The binder covers a patch of a bacterial DUF4304 domain-containing protein where strands meet loops rich in tyrosine and other ring-bearing side chains. It is a nanobody, numbered sequentially along its chain rather than by an antibody scheme. Every structure and outcome here comes from computation, and none from measurement.

Target: MAKLKDLEKYIGYEFSSGCYTGDDYKSFQTKYINFLKNMCRNNHWQLVNVGKNHYCFSAFIKSAENKCVYISIPDVRYFSNEWYDHILIRTAENETDYRGGFNNYTSLDGLEGAVADLLEDLPF

Starting nanobody: QVQLVESGGGLVQAGGSLRLSCAASGSISNAEGIGWYRQAPGKQRELVAAIILGVLTYYADSVKGRFTLSRDNAKNTVYLQMNSLKPEDTAVYYCNVDLYGDYWGQGTQVTVSS

Predicted structure:
């Protein structure tokens, strides 16, 4: 199963494809998704609507009480040194609410705690 | 639905400057990305500059130090200041916003003469 340590090697990593999707970038995405799945499993959260757009890789995390948090990382191919500590999180009304609340930023190693904090602050 | 209208293109001599504007019909403050692309004849469209996740700014190597991206959230407008223009900057420039959907302007022509 993917762990935080499996992702740390991608800090400052220069992906082989530059402007193209390469096997190393696909490998990163798989490990990141698996890391998020493990984090969600350990907290009884659901990972939903994982997706990639022009600029970022995003998903929603839902609590057992159906509270939602949006998470997003910048495209690591362009921000190899910055992605690790510029993970955007914000409250969301549901798993399709891409507008959300106030932007908060966290590092990968702080992500679990930051998501938990936002979920605790949401009203029922 | 967000509508985007570009302006500020035109003909300019090499070494000159232009300021492109992209006015959005609604708030773009929480957009996942806001950027400028360009497409020269016979070439693929390329990302020139972008604000990503509200905090990170990307510039293509070919424009670093010459182009500056900025925005005015109160006016829902994004700007691209283009200095020290070169003939290879000649292209149609497109504004893109990714905000719960992929939105494009119709483009504005920039022509840099030698």
């Amino acid at each position: 199963m993917a762990k935080l340590k499996d992702l740390e090697k991608y800090i400052g990593y220069e992906f082989s494809s530059g402007c193209y999707t390469g096997d190393d970038y696909k490998s990163f995405q798989t490990k990141y998704i698996n890391f998020l799945k493990n984090m969600c499993r350990n907290n009884h959260w659901q990972l939903v609507n994982v997706g990639k757009n022009h600029y970022c890789f995003s998903a929603f995390i839902k609590s057992a009480e159906n509270k939602c948090v949006y998470i997003s990382i910048p495209d690591v191919r362009y921000f190899s040194n910055e992605w690790y500590d510029h993970i955007l999180i914000r409250t969301a009304e549901n798993e399709t609410d891409y507008r959300g609340g106030f932007n908060n930023y966290t590092s990968l190693d702080g992500l679990e705690g930051a998501v938990a904090d936002l979920l605790e602050d949401l009203p029922f | 639905q967000v509508q985007l209208v570009e302006s500020g293109g035109g003909l300019v001599q090499a070494g000159g400057s232009l300021r492109l504007s992209c006015a959005a019909s609604g708030s773009i403050s929480n957009a996942e990305g806001i950027g400028w692309y360009r497409q020269a004849p016979g070439k693929q469209r390329e990302l020139v500059a972008a604000i990503i996740l509200g905090v990170l700014t990307y510039y293509a190597d070919s424009v670093k130090g010459r182009f500056t991206l900025s925005r005015d959230n109160a006016k829902n407008t994004v700007y691209l200041q283009m200095n020290s223009l070169k003939p290879e900057d000649t292209a149609v420039y497109y504004c893109n916003v990714d905000l719960y959907g992929d939105y494009w302007g119709q483009g504005t022509q920039v022509t840099v003469s030698s």

The target's strands present C56, Y70, S72, P74, L88 and Y105, while its loops contribute N53, H54, Y55, Y78, F79, Y98 and R99, among others. All three of the nanobody's binding loops, the CDRs, reach this surface. Each round makes swaps in the incumbent, the best nanobody so far.

## Round 1: D102E

Q: D102 in CDR3 hydrogen-bonds to target H54. What happens when D102E lengthens it by one carbon?

A: The swap is predicted to be tolerated, with no real gain, and the starting design stays. Glutamate keeps the bond and rests against H54, while binder D98 gains a bond to that histidine's backbone. These additions apparently count for little.

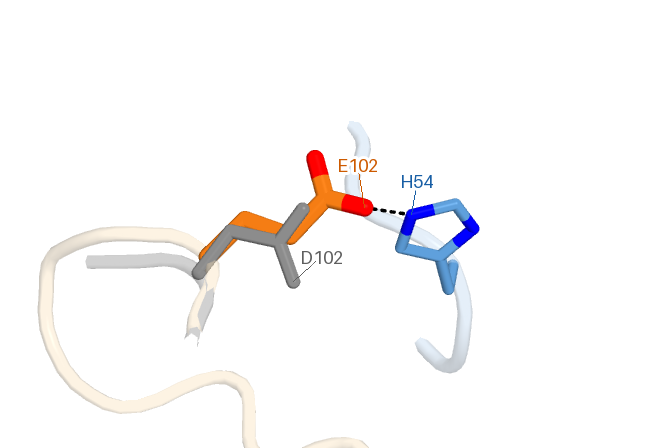
D102E beside target H54, with the old side chain in gray, the new one in orange and the target in blue. Dashes in these pictures mark polar contacts in a single prediction; a bond that most other predictions lack is treated as absent in the text.

## Round 2: G33R+G35Q

Q: G33 and G35 in CDR1 only graze target Y55. How does G33R+G35Q fare?

A: It ranks far worse and is dropped. No reliable bound arrangement emerges. Long side chains may not fit where the glycines sit, though either swap could be responsible.

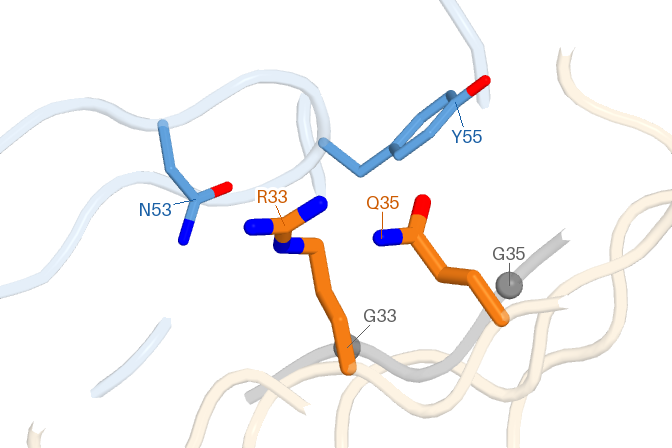
G33R+G35Q with target N53 and Y55.

## Round 3: L99S

Q: L99 in CDR3 lies against target R99. What does L99S do?

A: It scores above the start and becomes the incumbent. Serine makes no lasting contact with the target, while framework L47 now meets target Y78. A small polar residue may suit this spot better than leucine, but the contacts offer no clear explanation.

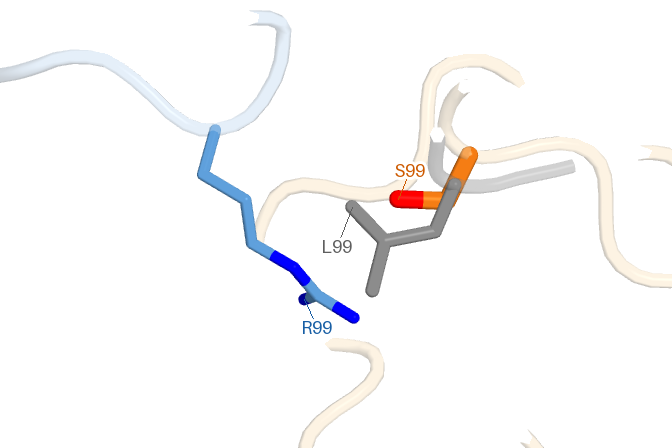
L99S with target R99.

## Round 4: G54D+D102S

Q: G54 in CDR2 brushes target Y105, and binder D102 bonds to target H54. Where does G54D+D102S rank?

A: It ranks better, and both swaps carry forward. Binder D54 only skims target N103 and Y105, and S102 makes faint contact with target H54. Binder D98 now presses against that histidine and bonds to its side chain and backbone. Removing a nearby acid may help D98 settle there, but neither swap can be credited alone.

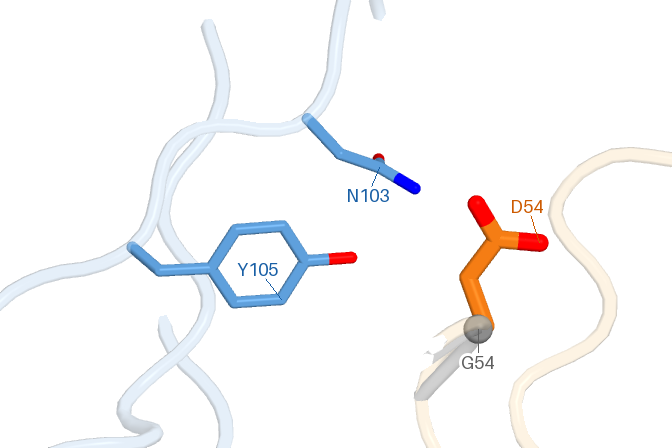
G54D with target N103 and Y105.

## Round 5: G35Y+D54G

Q: In this incumbent, the backbone of G35 bonds to target Y55, and D54 skims target N103 and Y105. What comes of G35Y+D54G?

A: The pair scores below the incumbent and is discarded. The new tyrosine bonds to target H54 and lies against H54 and Y55, but binder A50 loses its packing and N96 its bond with Y55. The ring may displace useful contacts, although losing D54 could also matter.

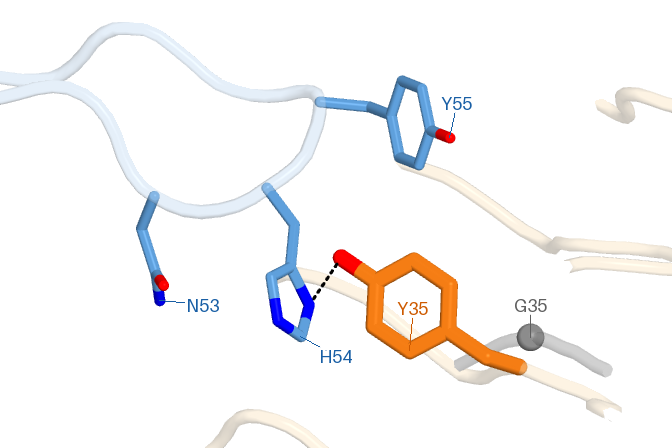
G35Y with target N53, H54 and Y55.

## Round 6: I52L

Q: I52 in CDR2 nestles against target Y55, P74 and F79. How does the isomeric swap I52L compare?

A: It ranks worse, so isoleucine stays. Leucine trades target Y55 for C56, and neighboring binder L53 loses target C56 and S72. Since the isomers are similarly hydrophobic, the position of the branch probably matters for seating this loop.

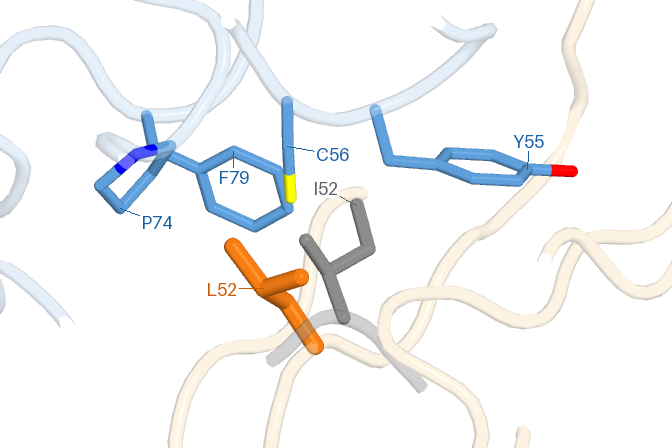
I52L with target Y55, C56, P74 and F79.

## Round 7: N30F+Y58Q

Q: N30 in CDR1 touches target R90 and bonds to the backbone of target R99, while Y58 in CDR2 rests on target Y78 and F79. What follows from N30F+Y58Q?

A: The combination is predicted to be damaging and is set aside. Phenylalanine leans on R99 without the bond, and glutamine keeps Y78 but loses F79. Reduced aromatic packing is a plausible cause, though the two swaps cannot be separated.

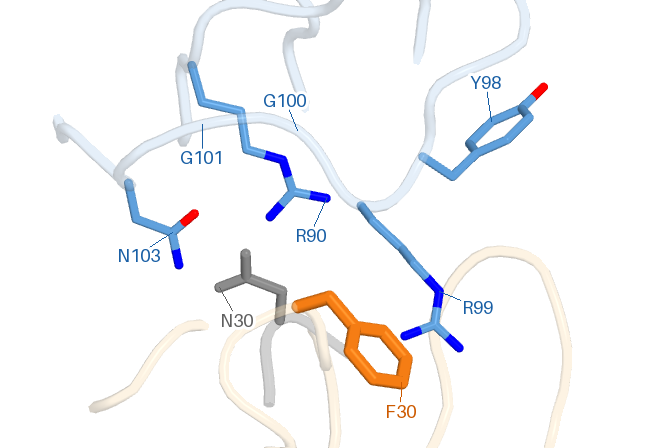
N30F with target R90, Y98, R99 and nearby residues.

## Round 8: N30W+E32V

Q: Binder N30 contacts target R90 and R99. E32, also in CDR1, bonds to target N53 and Y70 and lies against C56 and Y70. How does N30W+E32V score?

A: It scores far below the incumbent, which stays. Tryptophan rests on target R99 and makes a backbone bond to R90. Valine preserves the packing of E32, but its side chain cannot hydrogen-bond. That loss probably matters, though the bulky tryptophan may share the blame.

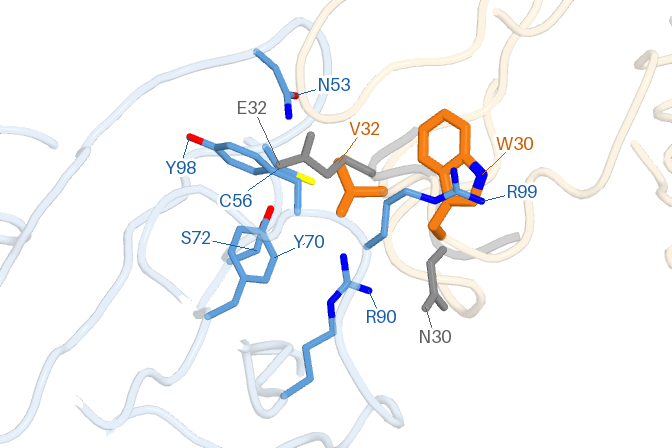
N30W+E32V with target residues including N53, C56, Y70, R90 and R99.

## Round 9: L53N

Q: L53 in CDR2 sits among target C56, S72, I73, P74 and L88, with its backbone bonded to target Y105. What is the effect of L53N?

A: The design ranks worse and is not kept. Asparagine gains a bond to S72 and retains the backbone bond, but of the packing partners only L88 remains. The polar gain apparently cannot repay the lost cover over a mostly nonpolar patch.

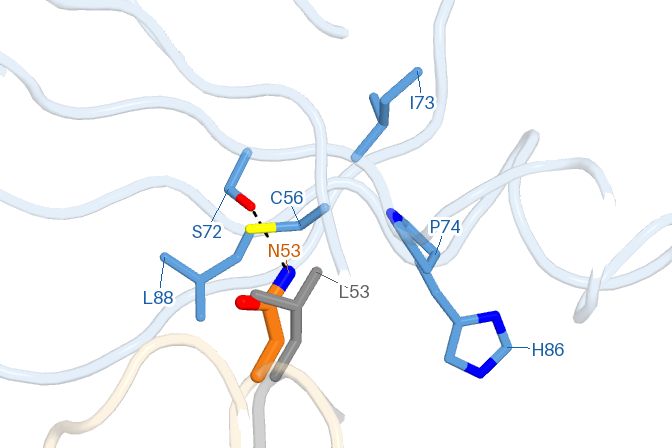
L53N with target C56, S72, I73, P74, H86 and L88.

## Round 10: E32W+G35I

Q: Binder E32 bonds to target N53 and Y70, and the backbone of binder G35 to target Y55. What does E32W+G35I bring?

A: It is predicted to be severely damaging and is dropped. The nanobody cannot be placed with confidence, so there are no contacts to interpret. Lost glutamate bonds and crowding at position 35 would each fit the earlier rounds.

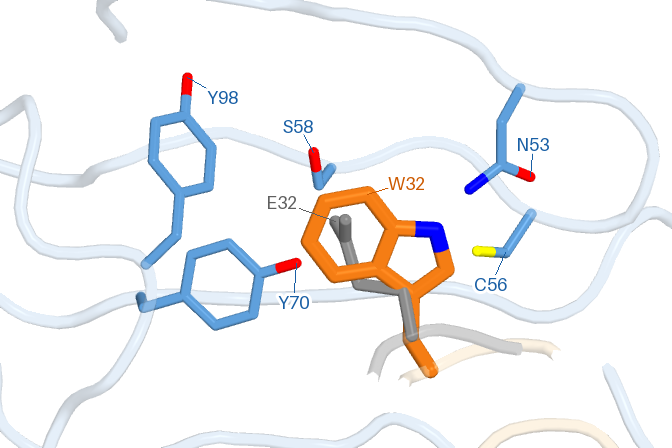
E32W with target N53, C56, S58, Y70 and Y98.

## Round 11: L56I

Q: L56 in CDR2 touches target P74, F79, E82 and H86. Where does L56I land?

A: It scores below the incumbent, and leucine stays. Isoleucine loses E82 and keeps the rest, while binder S27 gains a backbone bond to target R99. Branching closer to the backbone may shorten the side chain's useful reach.

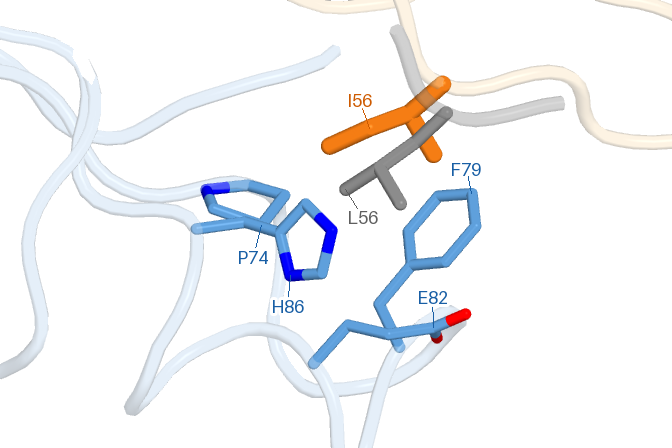
L56I with target P74, F79, E82 and H86.

## Round 12: Y100M

Q: Y100 in CDR3 leans on target Y98. What happens when Y100M replaces the ring with a flexible chain?

A: The two designs rank about level, and the incumbent keeps its tyrosine. Methionine also rests on Y98, suggesting that this contact does not require an aromatic ring.

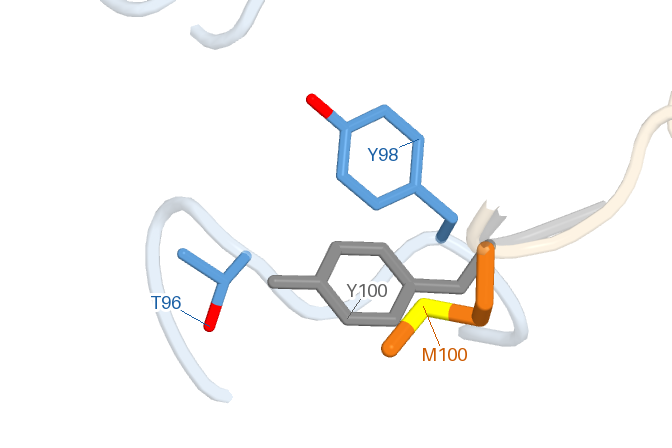
Y100M with target T96 and Y98.

## Round 13: D54K+V55A

Q: In CDR2, D54 skims target N103 and Y105, and V55 lies against Y105. How does D54K+V55A perform?

A: The pair ranks worse and is rejected. Neither new residue holds a stable contact, and binder N30 loses its hold on target R90 and R99. The cost could come from reversing the charge, trimming the valine, or both.

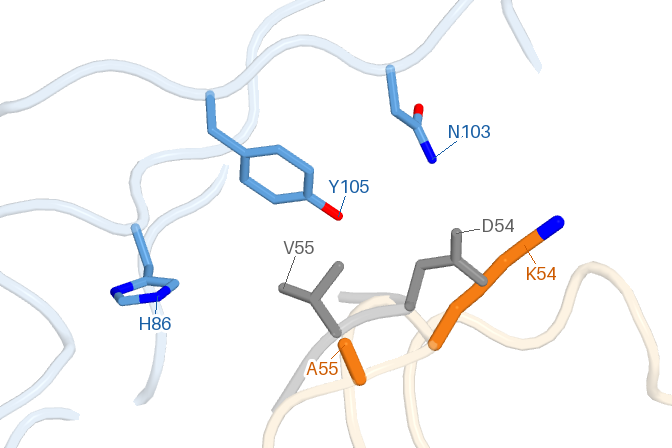
D54K+V55A with target H86, N103 and Y105.

## Round 14: I34Q

Q: I34 in CDR1 has only glancing contact with target Y55. What does the polar swap I34Q change?

A: It is predicted to be tolerated, but brings no advantage and is not adopted. Glutamine stays just as marginal to the interface, which may explain the indifference. Binder G35 loses its backbone bond to Y55, while binder V55 gains contact with target H86.

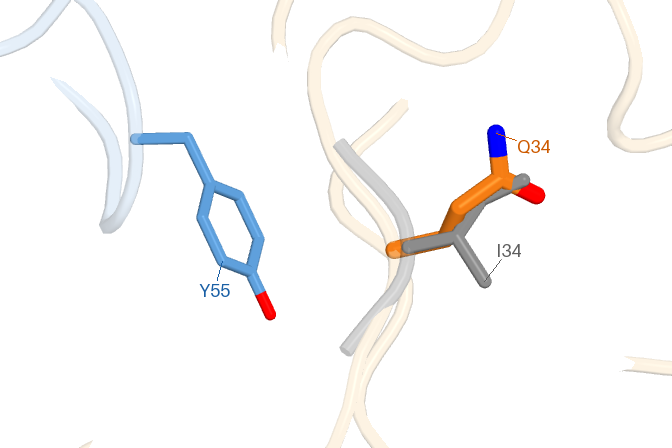
I34Q with target Y55.

## Round 15: Y58I

Q: Binder Y58 rests against the rings of target Y78 and F79. How does Y58I rank?

A: It ranks far worse, so tyrosine stays. Isoleucine still touches both rings, but binder G35 loses its bond to target Y55, and framework W104 parts from target H54. A broad aromatic face may help orient the whole nanobody, which would also fit the result with glutamine in round 7.

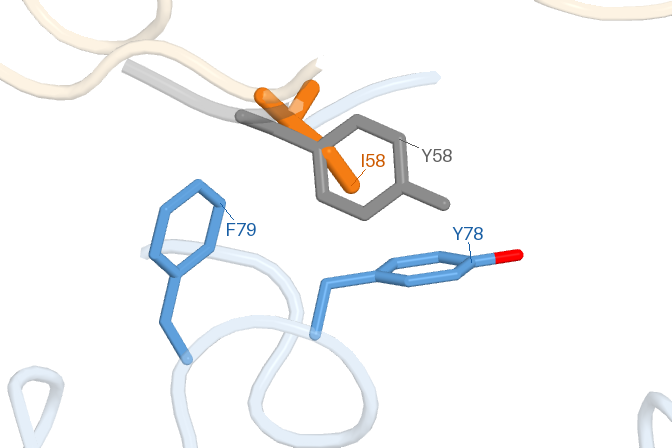
Y58I with target Y78 and F79.

## Round 16: L53F

Q: Binder L53 covers target C56, S72, I73, P74 and L88 and bonds through its backbone to Y105. What is the effect of L53F?

A: The swap is predicted to be advantageous and is kept. Phenylalanine retains the backbone bond and most of the packing, giving up I73 and adding Y105. Binder E32 gains a bond to target S72, and binder I52 reaches target C56, although binder N30 and V55 lose contacts. The larger nonpolar ring probably fills the patch that asparagine leaves uncovered.

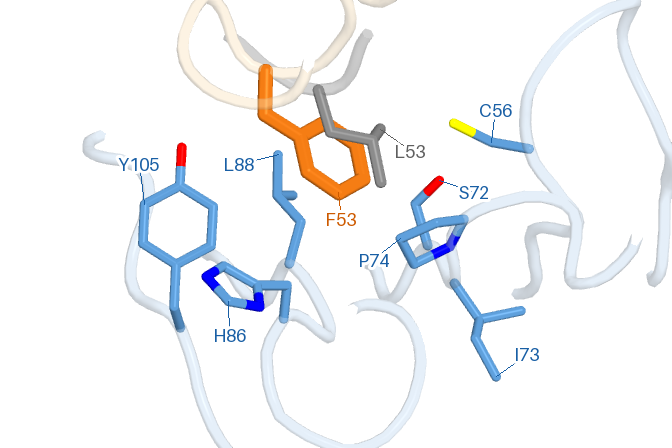
L53F with target C56, S72, I73, P74, H86, L88 and Y105.

## What the predictions favor

The best design is L53F+G54D+L99S+D102S. It ranks far better than the start, and its interface is predicted with confidence.

Final nanobody: QVQLVESGGGLVQAGGSLRLSCAASGSISNAEGIGWYRQAPGKQRELVAAIIFDVLTYYADSVKGRFTLSRDNAKNTVYLQMNSLKPEDTAVYYCNVDSYGSYWGQGTQVTVSS

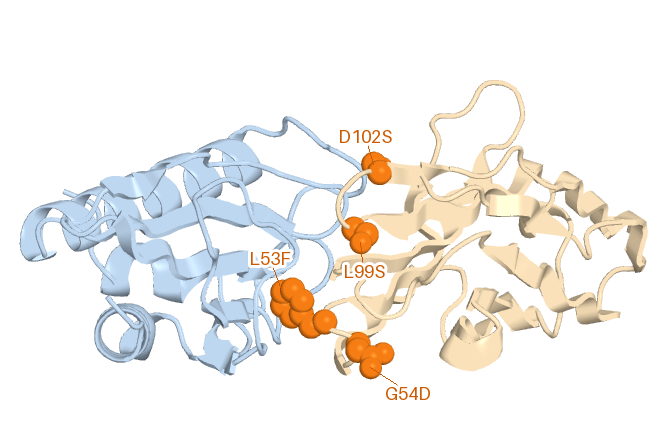
The final complex, with the target in pale blue, the binder in pale orange and side chains that differ from the start as orange spheres.

The predictions favor a closely fitted hydrophobic CDR2. Position 53 prefers phenylalanine to leucine, and leucine to asparagine, over the target's strands. I52 and L56 each score above their isomer around target P74 and F79, and position 58 favors tyrosine against target Y78 and F79.

Polar contacts border this core. Binder E32 bonds to target N53, Y70 and S72, and both designs that replace it score far lower, though each carries another swap. Binder N96 bonds to target Y55, and binder D98 and S102 to target H54, while framework Y37, L47 and W104 add packing around those rings. Serine is favored over leucine at binder position 99, whereas positions 34 and 100 tolerate the alternatives tried.

The predictions argue against removing the ring at binder position 58, making 53 polar, or treating leucine and isoleucine as interchangeable. They also favor leaving G35 small, since every design that enlarges it ranks worse, although that evidence comes only from paired swaps.